# Binder contacts on a bacterial cyclic nucleotide-binding domain

A single tryptophan, set in a loop beside a strand rich in isoleucine, was the most distinctive feature of the site examined here. It belonged to a cyclic nucleotide-binding domain-containing protein from bacteria, the target of an 80-residue minibinder. The structures and the outcomes alike were computed: they are presumably reasonable estimates from a structure prediction model, and nothing was measured.

Target sequence: MNSINSLNSIKCACCDARSEDIRQAFSFLSAAETEELCSYLELREWPADAVVFKEGVSADDYVGFLIEGKLVVKNKTEYWDKNIIIAILEKGAMVGEGAFLDSGPRSNDVIAVEPSRLLTLSVRKMEELIAKNPTLAIKILKRMLYIMNKRLRKAGERISELL

Starting binder sequence: MRRVVALVYDGANPFGLLLEDGEIDDDEPFTYDDLREMAIEYGYDDDEDDGEDLLDTINEMFRKLSREELRERRRRVRRR

The tryptophan was W80 of the target. In the starting model, V5 and L18 of the binder rested against it. The binder's first strand ran on along the target strand that holds I84, I85 and I86, and L7 paired with I85 backbone to backbone. Y9 reached D49, V72 and V113. Further along, Y32 and R36 on the binder's first helix met the target's E90, while E52, D53 and D56 on its second helix faced the basic residues R151, K154 and R158. Each trial below was compared with the incumbent, the best design up to that point.

## The W80 edge and the second helix

Trial 1 made the substitution D21E. D21 sat in a binder loop and only grazed the target's W80. Predicted binding was strongly reduced, and the incumbent stayed as it was. The model found no reliable placement for E21, so there were no new contacts to read. Aspartate and glutamate carry the same charge and differ by little more than length, and the contacts do not explain so large a predicted loss.

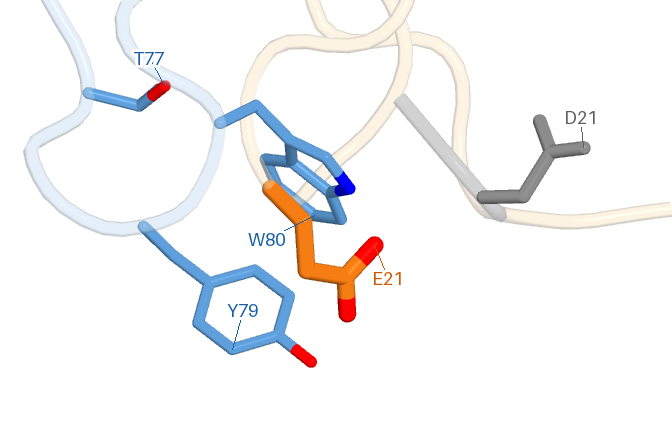
Close-up of D21E, with the variant laid onto the earlier design's pose: the old side chain is gray, the new one orange, and the target's T77, Y79 and W80 blue. Throughout, dashed lines are the polar contacts of just the one model drawn; the text counts only contacts that most of the models share.

Trial 2 combined I58F + R63L, both on the binder's second helix. I58 lightly touched the target's I88, and R63 came near its E161. The pair was disfavored by the calculation, and the incumbent was retained. F58 kept no lasting contact with the target, and L63 remained only marginally near E161. Elsewhere, D50 of the binder gained a salt bridge with K150 but left G92. Leucine has no charge to offer a glutamate, which may have contributed, though the two substitutions were not separated.

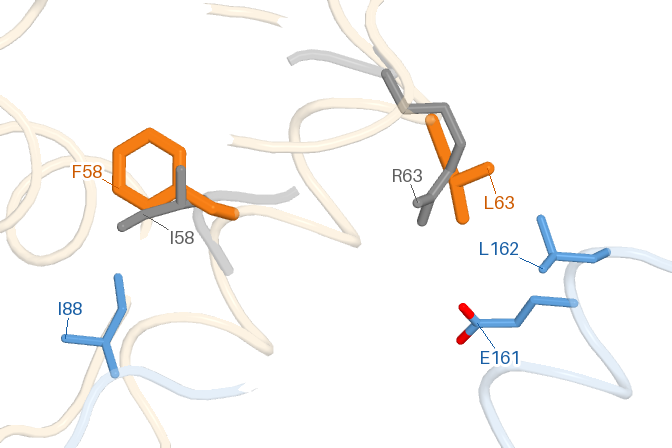
Close-up of I58F and R63L with the target's I88, E161 and L162.

Trial 3 combined V8A + L55H. V8, on the first strand, lay against the target's I84. L55, on the second helix, covered I85, I86, A87 and I88. Predicted affinity fell sharply, and neither substitution was kept. Neither A8 nor H55 was given a trustworthy position. Histidine is more polar than leucine and so probably suited this greasy patch less well, but V8A also removed nonpolar bulk, and the trial cannot divide the loss between them.

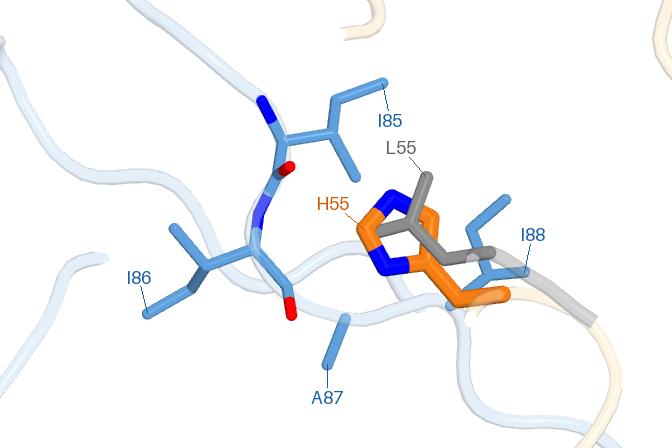
Close-up of L55H with the target's I85, I86, A87 and I88.

## The first strand and the loop facing E90

Trial 4 made the substitution D10A. D10 stood near the end of the binder's first strand and made slight contact with the target's K74. Predicted binding improved, and A10 was carried forward into the incumbent. A10 itself held no steady contact. N13 of the binder moved against V113, while D50 lost G92 and the backbone of E52 lost its hydrogen bond to K154. An acid near a lysine would ordinarily be expected to help, so the contacts leave this predicted gain largely unexplained.

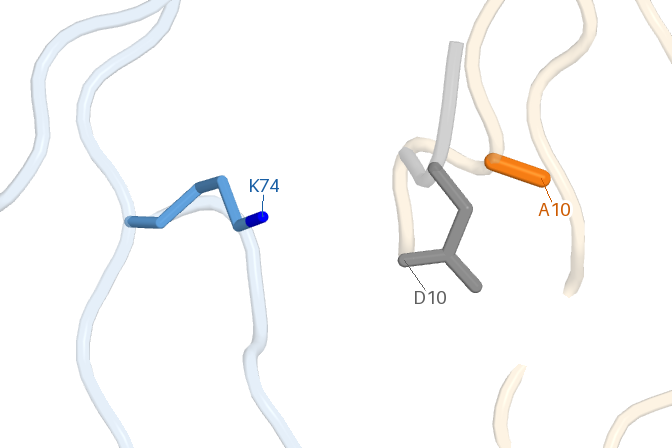
Close-up of D10A with the target's K74.

Trial 5 made the substitution A6D. A6, on the first strand, was in contact with the target's I84. The modelled interface deteriorated, and A6 was retained. D6 still lay against I84, while the backbone of E20 lost its hydrogen bond to W80 and that of E52 regained one to K154. The likely reason is that a charged side chain was a poor partner for isoleucine.

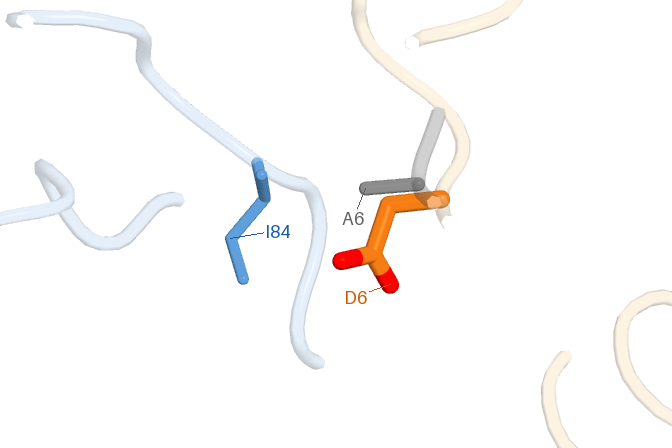
Close-up of A6D with the target's I84.

Trial 6 combined V8T + D50T. V8 lay against the target's I84. D50, in the loop before the second helix, paired backbone to backbone with E90 and touched A93. The calculation favored the double substitution, and both T8 and T50 entered the incumbent. T8 gave up I84 for faint contact with N83 and I85. T50 kept the backbone pairing with E90 and rested on G92 as well as A93, and E52 came against K154. Removing a negative charge beside the target's E90 may have helped, but no variant isolated either substitution.

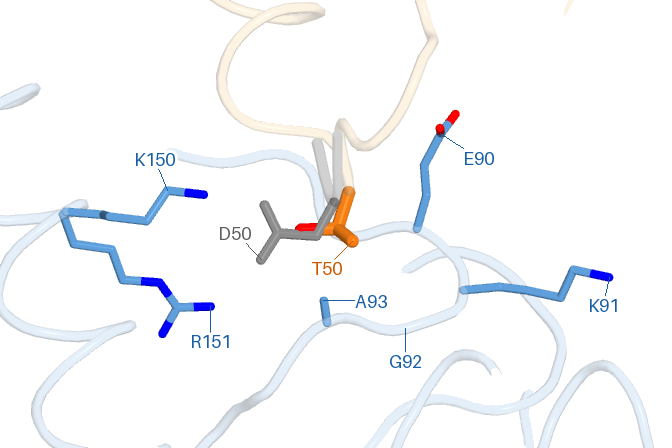
Close-up of D50T with the target's E90, K91, G92, A93, K150 and R151.

## Around E90 and N83

Trial 7 combined Y32W + F62I. Y32, on the first helix, contacted the target's K70, I88, E90 and V113 and hydrogen-bonded to E90. F62, on the second helix, had no steady partner on the target. Predicted binding was essentially unchanged, and the incumbent stood. W32 kept the old contacts and the hydrogen bond, and added L71, while I62 was as detached as F62 had been. Y9 gained K74 and lost I111. Tryptophan, like tyrosine, is a large aromatic residue that can hydrogen-bond, which probably explains why so little changed.

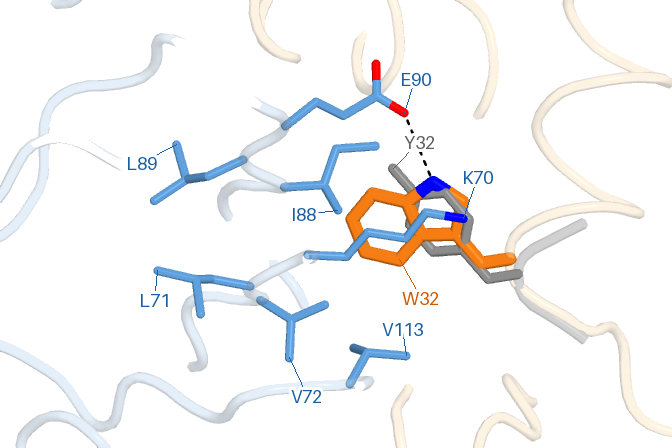
Close-up of Y32W with the target's K70, L71, V72, I88, L89, E90 and V113.

Trial 8 made the substitution T8Y. T8, on the first strand, made only faint contact with the target's N83 and I85. No meaningful change in predicted affinity followed, and T8 was retained. Y8 settled against N83, and Y9 next to it gained K74. The larger ring found more to touch, yet this edge of the target seems to have offered little to reward it.

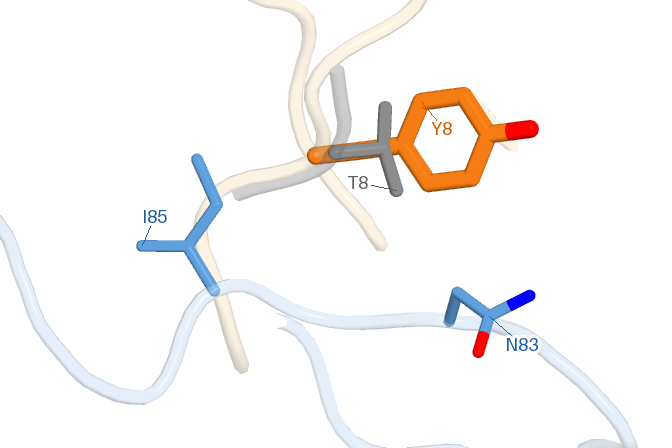
Close-up of T8Y with the target's N83 and I85.

Trial 9 made the substitution T50P. T50 held the backbone pairing with the target's E90 and rested on G92 and A93. This change brought a predicted loss, and the incumbent was kept. P50 touched Q24 and G92, but the backbone pairing was gone, as was the contact between E52 and K154. Proline's backbone has less capacity for hydrogen bonding than that of other residues, which fits the loss of the pairing.

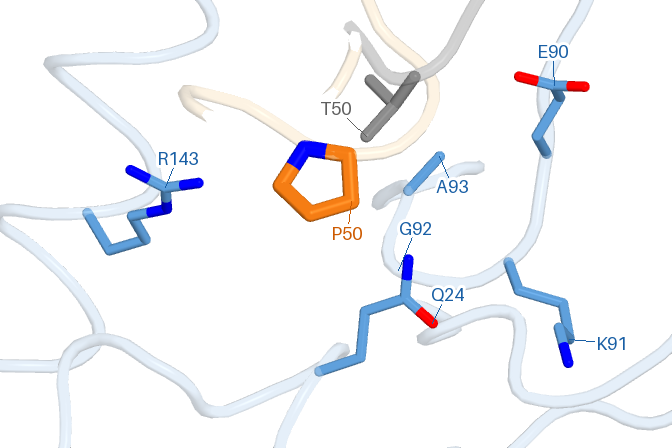
Close-up of T50P with the target's Q24, E90, K91, G92, A93 and R143.

Trial 10 combined G51V + D53S. G51, next to T50 in the loop, brushed the target's I88 and E90, and D53 at the start of the second helix formed a salt bridge with K154. Predicted binding was reduced, and both original residues remained. V51 moved against K150, and S53 had no stable contact. T50 lost its backbone pairing with E90 and its contact with G92, and Y32 lost V113. Serine carries no charge and could not replace the salt bridge, but G51V may have contributed as much or more.

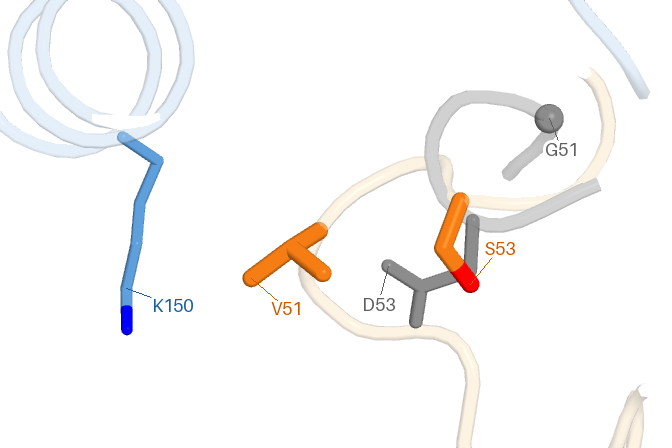
Close-up of G51V and D53S, with the old binder laid onto the new pose and the target's K150 shown.

## The turn at E20 and the second strand

Trial 11 made the substitution E20W. E20, in the loop after the binder's second strand, skimmed the target's W80. The predicted loss was large, and E20 was retained. W20 found no lasting contact. Y9 and N13 both left V113, and the backbone of G22 lost its hydrogen bond to K82. A bulky aromatic side chain with no surface to rest on may have disturbed its surroundings.

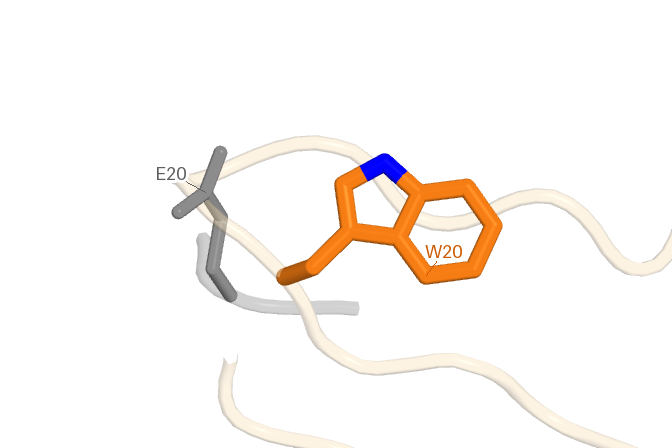
Close-up of E20W, with the old binder laid onto the new pose; no target residue is close enough to be drawn.

Trial 12 combined E20V + L54F. E20 was again in slight contact with the target's W80, and L54, on the second helix, lightly touched I88 and E90. The calculation strongly disfavored the pair, and the incumbent stood. The model could not place V20 or F54 with any assurance. Valine lacks glutamate's charge and phenylalanine is bulkier than leucine, but which of these mattered cannot be told.

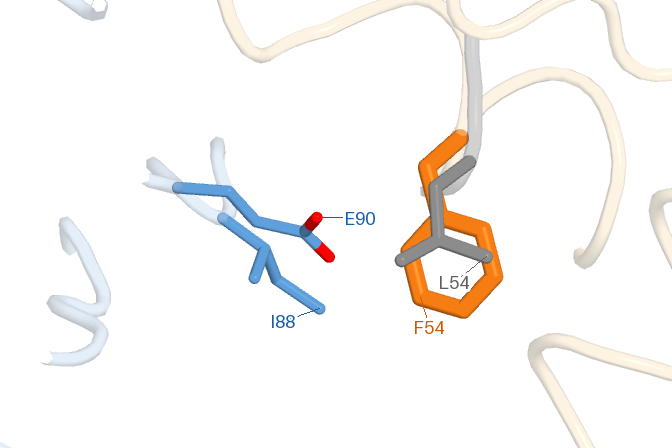
Close-up of L54F with the target's I88 and E90.

Trial 13 combined P14K + F62I. P14, on the second strand, and F62, on the second helix, both lacked steady contact with the target. The modelled interface improved, and K14 and I62 joined the incumbent. Neither new side chain gained a target contact, and the only listed change was that Y9 now touched K74. The same contact had appeared in trials 7 and 8 without a predicted benefit, so the contacts do not account for this one.

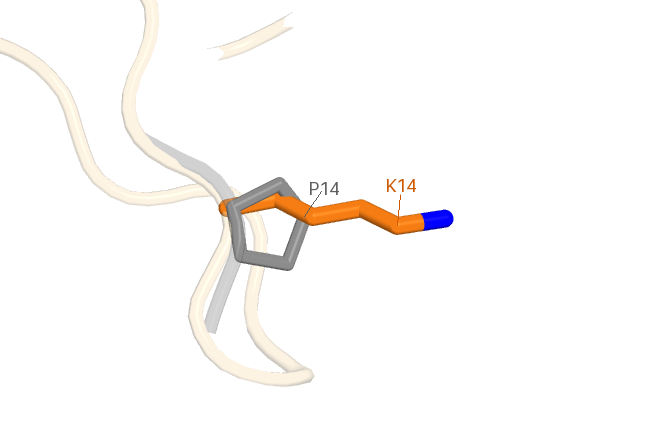
Close-up of P14K; no target residue is close enough to be drawn.

## The aromatic residues and the strand pairing

Trial 14 combined Y9W + T50S. Y9 hydrogen-bonded to the target's D49, lay against V72, K74, I85, I111 and V113, and used its backbone to hydrogen-bond to K74. T50 kept its backbone pairing with E90 and its contacts with G92 and A93. Predicted affinity neither rose nor fell appreciably, and the incumbent was kept. W9 covered the same five residues but lost both hydrogen bonds. S50 preserved the old contacts of T50 and added a hydrogen bond to the backbone of K91. Losses and gains may have roughly balanced, since tryptophan kept the broad aromatic surface and serine the small hydroxyl.

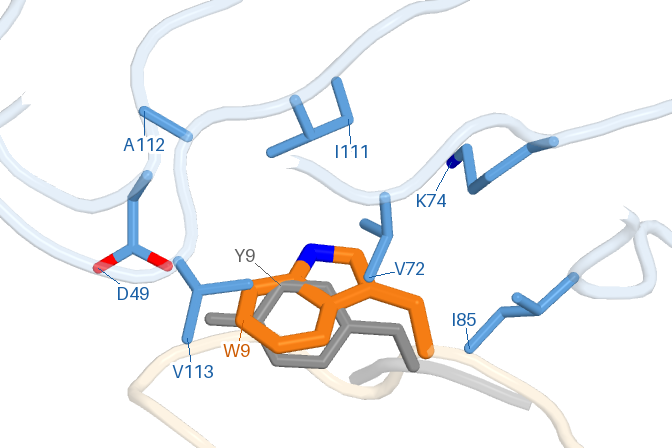
Close-up of Y9W with the target's D49, V72, K74, I85, I111, A112 and V113.

Trial 15 tested Y32W alone. Y32 still touched the target's K70, I88, E90 and V113 and hydrogen-bonded to E90. Predicted binding was again about the same, and Y32 was retained. W32 preserved all of this and added L71 and L89, and D33 formed a salt bridge with K70. Against that, Y9 lost its backbone hydrogen bond to K74, and F15 lost V113. Either aromatic side chain appears to have served at this position.

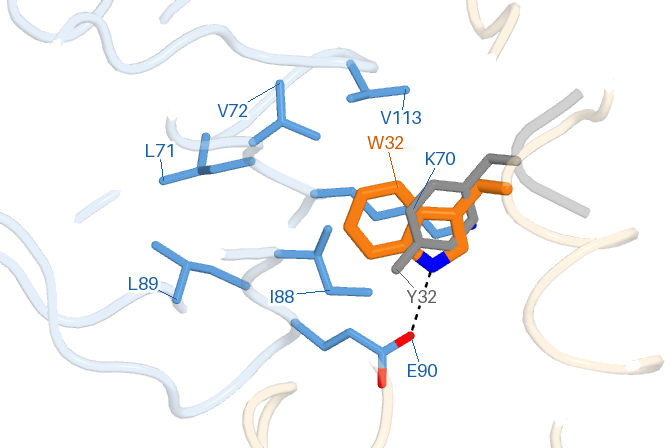
Close-up of Y32W alone with the target's K70, L71, V72, I88, L89, E90 and V113.

Trial 16 combined L7I + L19E. L7 paired backbone to backbone with the target's I85 and also lay against its side chain, while L19 barely reached W80. The calculation showed no clear preference, and the incumbent stood. I7 reproduced both contacts of L7, E19 stayed at the margin of W80, and F15 lost I85. Isoleucine and leucine are similar in size and greasiness, which fits the small effect.

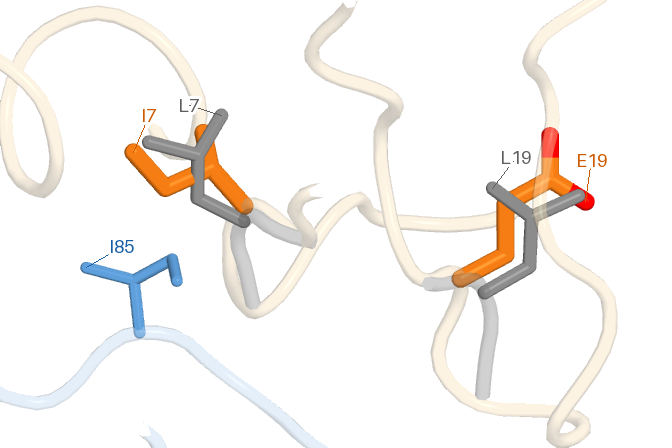
Close-up of L7I and L19E with the target's I85.

The best design overall was therefore the incumbent reached in trial 13, which carried V8T, D10A, P14K, D50T and F62I. Its predicted binding was far better than that of the starting design, and its interface was modelled with confidence.

Final binder sequence: MRRVVALTYAGANKFGLLLEDGEIDDDEPFTYDDLREMAIEYGYDDDEDTGEDLLDTINEMIRKLSREELRERRRRVRRR

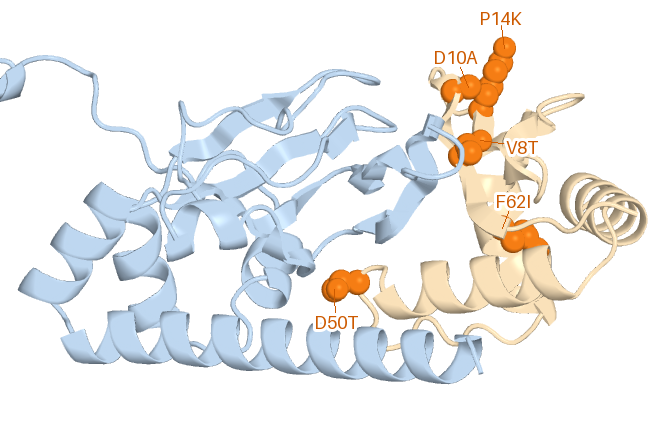
The whole final complex, with the target pale blue, the binder pale orange, and the side chains that differ from the start shown as orange spheres.

## What this target wants from a binder

The predictions favor a greasy first strand along the target's W80, I84 and I85. Position 6 should stay small and nonpolar, since aspartate there was disfavored on its own. Leucine suits position 7, and isoleucine appeared tolerable. Position 8 looks permissive, with threonine and tyrosine ranking alike. Position 9 wants a large aromatic residue that can span V72 to V113, and alanine is preferred to aspartate at position 10.

Facing E90, position 32 accepts tyrosine or tryptophan. Position 50 favors a small residue that keeps the backbone pairing: threonine served well, serine seemed acceptable, and proline should be avoided. On the second helix, L54 and L55 cover the isoleucine-rich strand, and the acids at 52, 53 and 56 answer the target's R151, K154 and R158. The trials that altered L54, L55 or D53 all lost predicted affinity, but each carried a second substitution, so these lessons are less certain.

The loop at E20 and D21 calls for the most caution. It touches W80 only lightly, yet tryptophan at 20 and glutamate at 21 each brought a large predicted loss. The benefit of lysine at 14 with isoleucine at 62 remains unexplained, and is best taken as a pair.